Biochemist: What surface does this 67-residue minibinder cover on its target, a Cro/CI family transcriptional regulator from Zooshikellaceae?

Target: MKKVDVIKYFGSASKLASALGIKPAAISQWKEYIPPLRAYQLEHLTNGKLKANKPLQALPHKPKQPRKEAHHDPSIFKTSTETAG

Starting binder: PSLKERVVALGRGMRRELERMKGLSKAERRARLRRLFPASARLIGRRLYDMIIDQVVDEAAAEEANN

Co-folded model of the target and the binder:
Amino acid sequence: MKKVDVIKYFGSASKLASALGIKPAAISQWKEYIPPLRAYQLEHLTNGKLKANKPLQALPHKPKQPRKEAHHDPSIFKTSTETAG
Amino acid sequence: PSLKERVVALGRGMRRELERMKGLSKAERRARLRRLFPASARLIGRRLYDMIIDQVVDEAAAEEANN
């Protein structure tokens, strides 16, 4: 997902910035490609019309973690359950 | 939630916290974000986590420089 392509999709850098909740100055410091955070955010905002290019984490449904690394921090579960459904 | 939804929510949370860090160096902002969102590195992977931290810190600094 290239920066210029996304700007064209939204019509201007200002419109893109507003959609992302950032200022145009933040977009100006981006390099040629949309960073992973903003690529995911844009895909979410456009309901899949824009797709994150080359996601670093086309992860399997269950990542295969080493067993010795399986530290389950209880705080992780709390953050996901606070959302009002 | 999907990985994409977790990443988006994390980025929004980090941006909100960065509004309270105006004037700090990028290194200080990264350190504080890591302390504020310690579990997220495991949820989305350390590589992506570090990239997101660097990106939101760079974006916030650019916005402040534009004053």
């Amino acid at each position: 997902m290239k920066k210029v392509d996304v700007i064209k999709y939204f019509g201007s850098a200002s419109k893109l910035a507003s959609a992302l909740g950032i200022k145009p100055a933040a977009i100006s410091q981006w390099k040629e490609y949309i960073p992973p955070l903003r690529a995911y955010q844009l895909e979410h905002l456009t309901n899949g019309k824009l797709k994150a290019n080359k996601p670093l984490q086309a992860l399997p449904h269950k990542p295969k973690q080493p067993r010795k690394e399986a530290h389950h921090d209880p705080s992780i579960f709390k953050t996901s359950t606070e959302t009002a459904g | 939630p999907s990985l994409k939804e977790r990443v988006v929510a994390l980025g929004r949370g980090m941006r909100r916290e960065l509004e309270r860090m105006k004037g700090l160096s990028k290194a200080e902002r990264r350190a504080r974000l890591r302390r504020l969102f310690p579990a997220s590195a495991r949820l989305i992977g350390r590589r992506l986590y570090d990239m997101i931290i660097d990106q939101v810190v760079d974006e916030a600094a650019a916005e402040e420089a534009n004053n």

Structural biologist: It covers two neighbouring target helices, one carrying A25, A26 and Q29, the other nonpolar P36, L37 and Y40 alongside charged R38 and E43. Binder helices 1 and 4 lie against them. The structures and binding changes we discuss all come from computation, not experiment.

Biochemist: How does R15K/L43Y/L48M/E59Q compare with the start?

Structural biologist: Binder R15 touches target I22 near R38, L43 has no steady partner, and L48 rests on target P36 and Y40. E59 meets target A26, hydrogen-bonds to W30 and forms a salt bridge with R38. Predicted affinity falls, and no reliable pose emerges. Neutralizing E59 may cost the salt bridge, but any of the replacements could contribute.

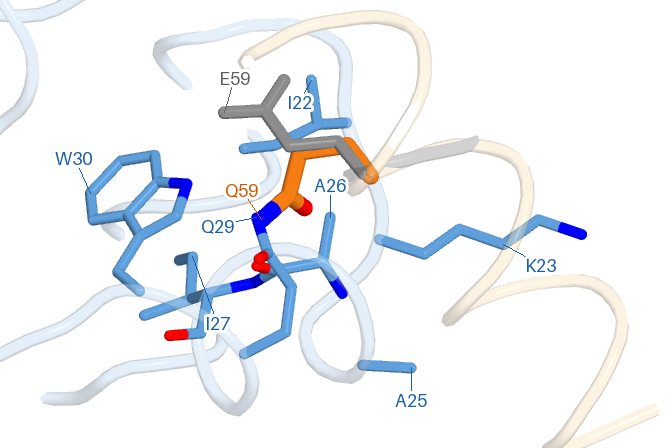
E59Q near target A26, Q29 and W30, with the old side chain gray, the new one orange and target residues blue. In every panel, a dashed line is a polar contact in that particular model; a bond that most other predictions lack is treated as absent in the text.

Biochemist: What about V7L alone?

Structural biologist: V7, in helix 1, sits against target L37 and Y40. Leucine is predicted to weaken binding. Its placement is uncertain, though a longer side chain might crowd this spot.

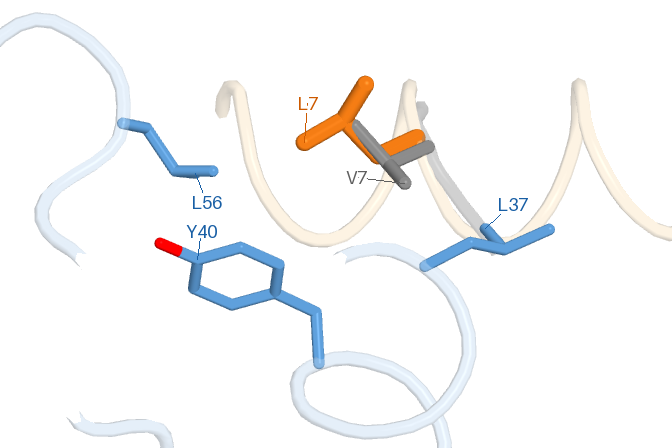
V7L beside target L37, Y40 and L56.

Biochemist: And L3Q/L48Q?

Structural biologist: L3 only grazes target Q57, while L48 covers target P36 and Y40. The pair lowers predicted affinity, leaving the new contacts unclear. Polar glutamine probably suits that nonpolar patch poorly, although its effect isn't isolated.

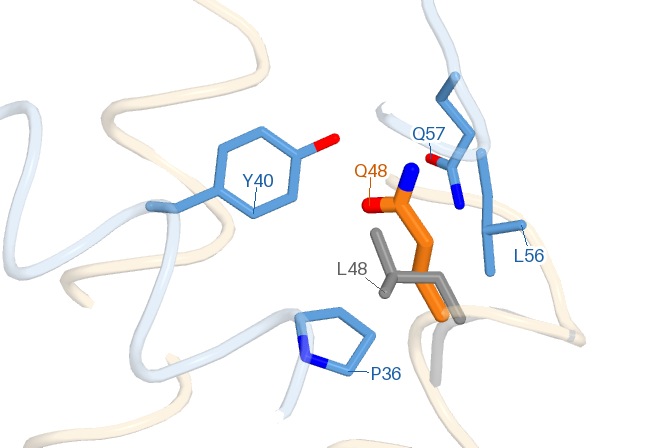
L48Q near target P36 and Y40.

Biochemist: What does V56A/E59D do in helix 4?

Structural biologist: V56 brushes target L37 and R38, and E59 bonds to target W30 and R38. Binding is predicted to weaken. There is no dependable pose, but both side chains shorten, and aspartate may not reach glutamate's partners.

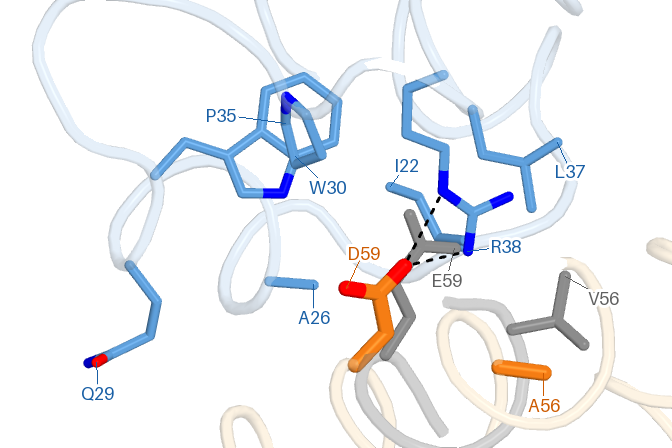
V56A/E59D with target W30, L37 and R38.

Biochemist: How about V8K?

Structural biologist: V8 lies against target Y40 and Q41. With lysine, predicted affinity falls. The geometry is unresolved; I suspect partly burying a charge there is costly.

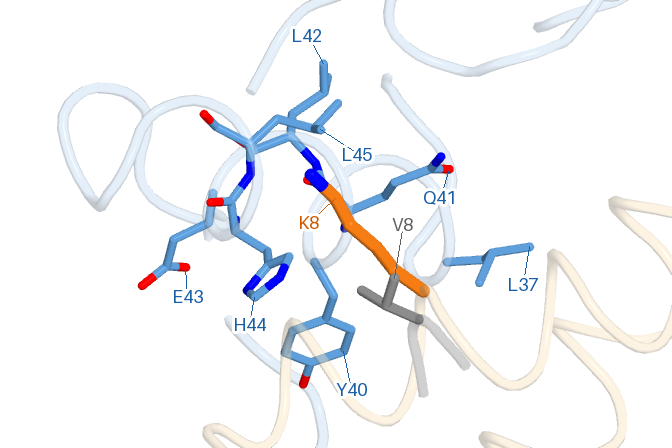
V8K near target Y40, Q41 and H44.

Biochemist: What happens with L3Q/E63M?

Structural biologist: L3 skims target Q57. E63, in helix 4, contacts target K23 and A26 and hydrogen-bonds to the K23 backbone. These replacements are predicted to weaken binding. No clear pose results, but methionine cannot reproduce that carboxylate's hydrogen bond, a plausible cause.

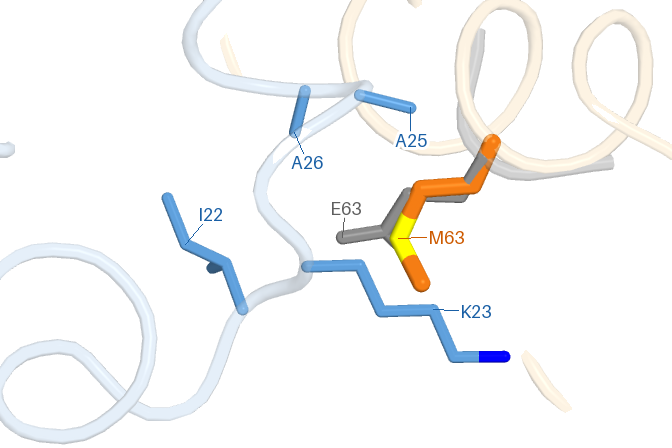
E63M beside target K23 and A26.

Biochemist: And R42H?

Structural biologist: R42, in helix 3, has no lasting target contact. Predicted affinity is essentially unchanged, so the start remains the best design so far. Histidine cannot be placed with confidence, but the result fits a position outside the interface.

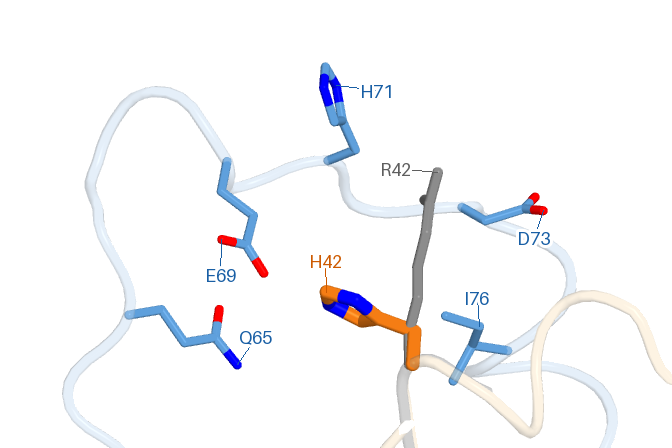
R42H with target E69, H71 and D73.

Biochemist: What about R15E/D58R?

Structural biologist: R15 touches target I22, its positive charge close to that of target R38, and D58 grazes target Q29. Predicted affinity rises, making this the best design so far. E15 forms a salt bridge with target R38, while R58 still only grazes Q29. Turning repulsion into attraction is the likely explanation, though the replacements aren't separated.

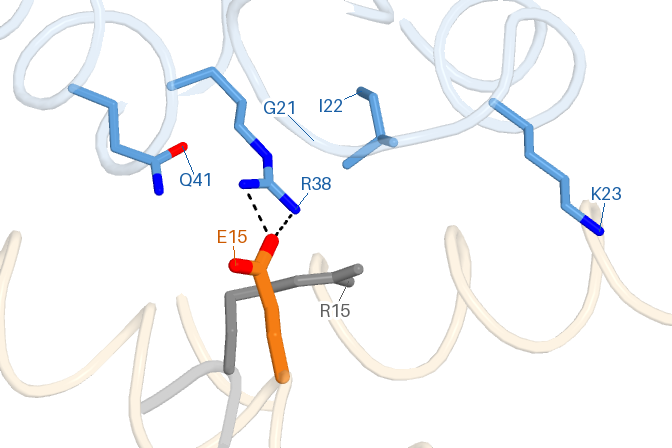
R15E near target I22 and R38.

Biochemist: Building on that, what does Q55D do?

Structural biologist: Q55, in helix 4, rests on target P35. Aspartate is predicted to strengthen binding and is carried forward. It touches the same proline, so the contacts don't explain the gain. Extra negative charge in the region of target R38 might help.

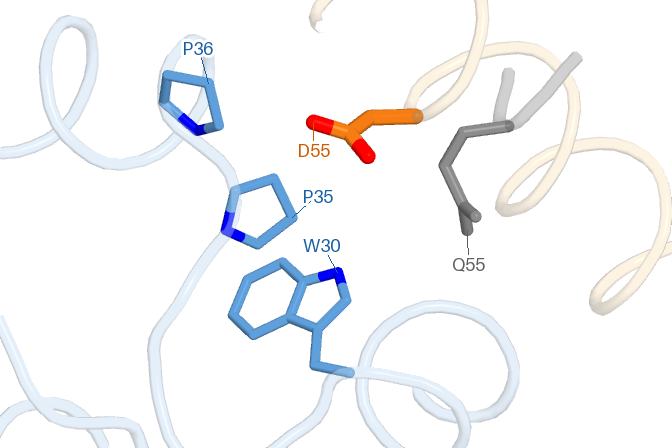
Q55D beside target W30, P35 and P36.

Biochemist: And adding I52V/R58M?

Structural biologist: In the best design so far, I52 presses against target L37 and R58 now leans on target Q29. Predicted affinity falls sharply, with no trustworthy pose. Valine may leave a gap against L37, but losing the arginine could matter too.

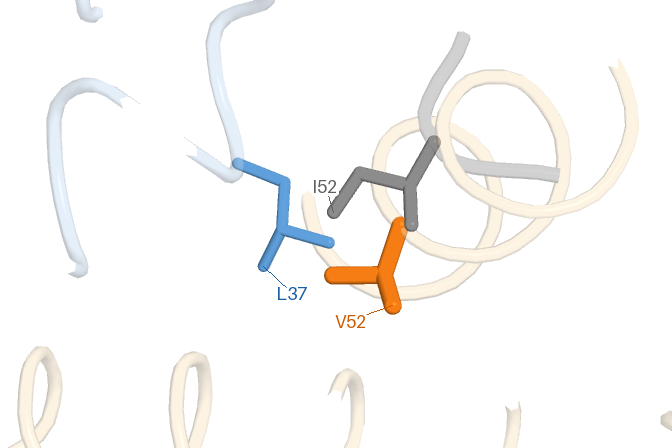
I52V with target L37.

Biochemist: How does V8F/E59D fare?

Structural biologist: V8 contacts target Y40 and Q41, and E59 holds target W30 and R38. This design is predicted to weaken binding greatly, and its contacts are uncertain. Phenylalanine may be too bulky or aspartate too short. Both designs containing E59D lose ground, but neither isolates it.

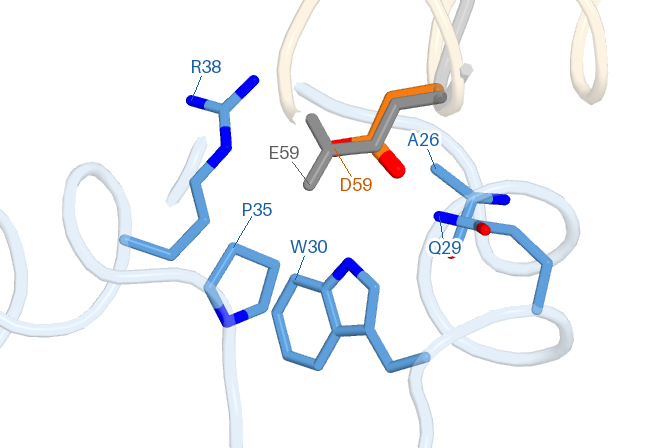
E59D near target A26, W30 and R38.

Biochemist: What about V8I/M51E?

Structural biologist: V8 again starts against target Y40 and Q41, while M51, in helix 4, touches target P36. Predicted affinity rises, and both replacements stay. I8 keeps valine's partners and also reaches target H44; E51 still touches P36. A modest nonpolar extension may fill the space better, although glutamate could contribute.

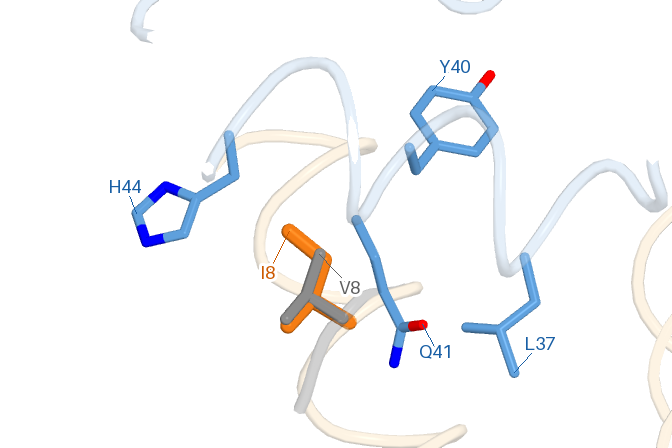
V8I with target Y40, Q41 and H44.

Biochemist: And V7A/E15R?

Structural biologist: V7 touches target L37 and Y40, and E15 pairs with target R38. Against the best design so far, binding is predicted to weaken. A7 retains only Y40, and R15 puts like charges together again. Either loss could outweigh the contact that binder L48 gains with target Y40.

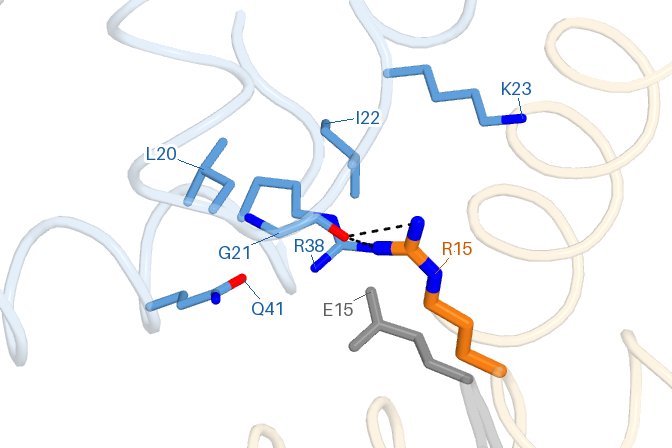
E15R near target I22, R38 and Q41.

Biochemist: What does N67Q do at the binder's C-terminus?

Structural biologist: N67 has no consistent partner on the target. The replacement raises predicted affinity and is kept. Q67 just brushes target K23, too little contact to explain the gain convincingly.

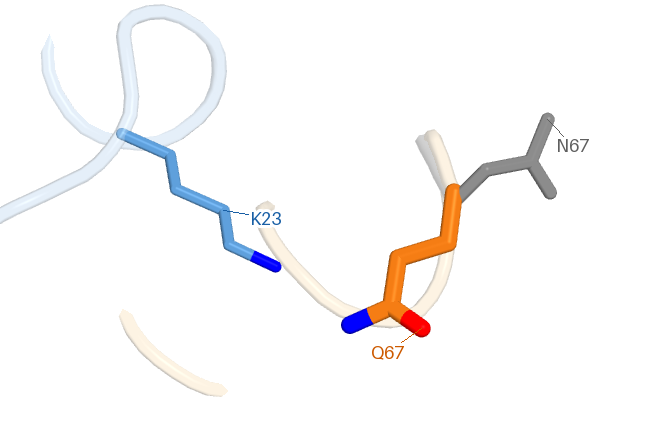
N67Q with target K23.

Biochemist: How about K4M/E17Q in helix 1?

Structural biologist: K4 lies against target Y40 and E43, forming a salt bridge with the latter; E17 makes no steady contact. The pair is predicted to strengthen binding, giving a new best design so far. M4 loses the salt bridge but keeps both neighbours and adds target H44, while Q17 remains unengaged. Nonpolar packing may be worth more than that charge pair, though E17Q could act indirectly.

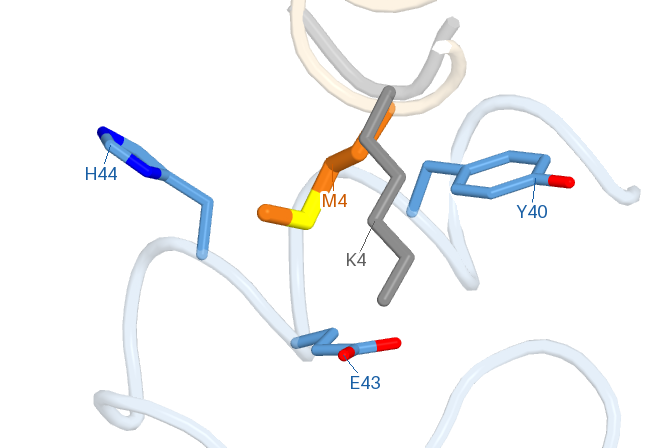
K4M beside target Y40, E43 and H44.

Biochemist: And E63Y?

Structural biologist: E63 sits by target A26 and hydrogen-bonds to the backbone of target K23. Predicted affinity falls steeply. Without a reliable pose, I can only infer that the bulky ring cannot replace glutamate's fit to the backbone, consistent with the design containing E63M.

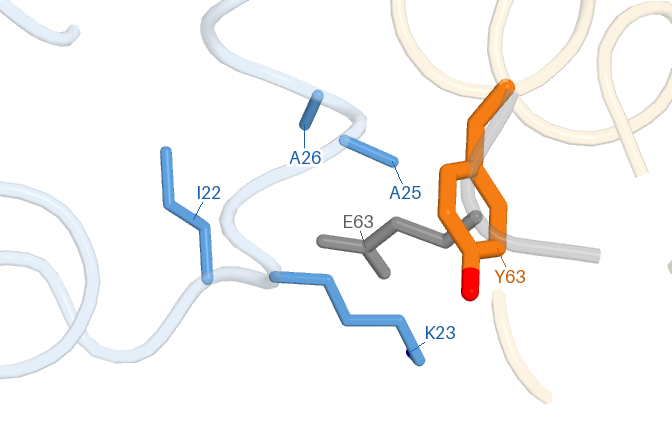
E63Y near target K23, A25 and A26.

Biochemist: What happens with L48P?

Structural biologist: L48, in helix 4, currently rests on target P36. Proline is predicted to weaken binding severely. It makes no steady contact, and the binder shifts: V7 leaves target L37, while E5 meets target H44 and A62 meets target Q29. Losing leucine's packing probably matters, and proline may also distort the helix.

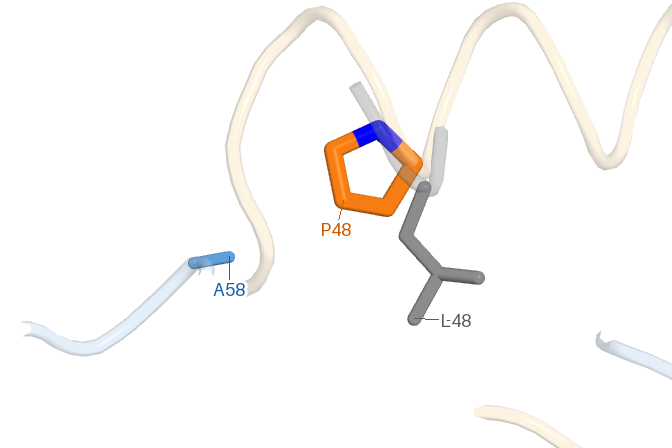
L48P with target A58.

Biochemist: What about V7A/E19R/K22R/V56L?

Structural biologist: V7 contacts target L37 and Y40, V56 skims target L37 and R38, and E19 and K22 lack stable partners. Predicted affinity rises, and all are carried forward. A7 again keeps only Y40, but binder L56 now covers target L37, and binder A62 gains target Q29. Neither new arginine engages the target. Leucine may compensate for the smaller residue at position 7, though no replacement earns sole credit.

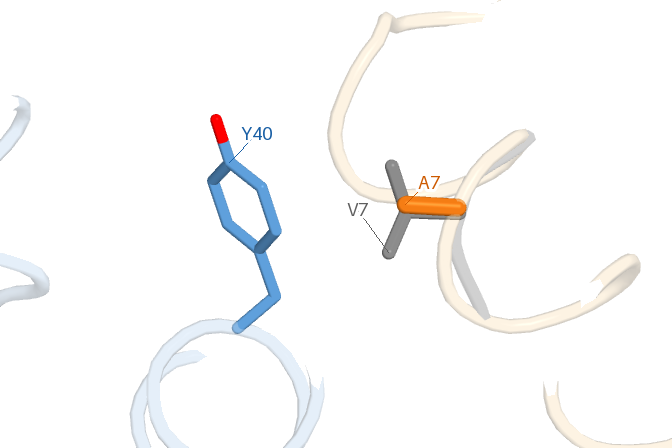
V7A beside target Y40.

Biochemist: And E5M/D55T?

Structural biologist: E5 has no regular target contact, and D55 touches target P35. Predicted affinity holds about level, so neither replacement is kept. M5 reaches target H44 and T55 stays on P35, but binder L48 and E51 both lose target P36. The gains and losses may cancel.

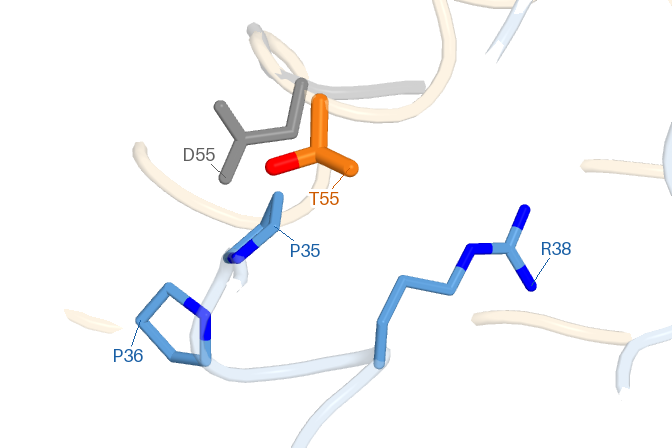
D55T near target P35, P36 and R38.

Biochemist: Which design is best overall?

Structural biologist: The one carrying K4M/V7A/V8I/R15E/E17Q/E19R/K22R/M51E/Q55D/V56L/D58R/N67Q. Its predicted affinity is far above the start's, and its interface is confidently modelled.

Its sequence is: PSLMERAIALGRGMERQLRRMRGLSKAERRARLRRLFPASARLIGRRLYDEIIDDLVREAAAEEANQ

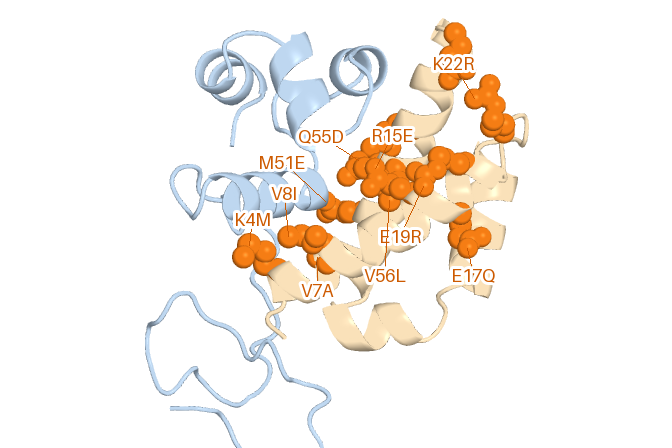
The whole final complex, with the target pale blue, the binder pale orange and side chains that differ from the start as orange spheres.

Biochemist: So what does this target want from a binder?

Structural biologist: The predictions favor closely fitted nonpolar packing beside well-placed acids. In binder helix 1, M4, A7 and I8 cover target Y40, with I8 extending to Q41 and H44. In helix 4, L48 covers target P36 and Y40, while I52 and L56 share target L37.

They also favor glutamates at binder positions 15 and 59 to pair with target R38, the latter also hydrogen-bonding to W30, and at 63 to meet the target K23 backbone. Binder E51 and D55 suit the edge along target P36 and P35.

The clearest things to avoid in the binder are leucine at 7, lysine at 8, proline at 48 and tyrosine at 63. Less directly, the combined replacements argue against positive charge at 15, an aromatic ring at 8, glutamine at 48, a smaller side chain at 52, and shortening or neutralizing E59.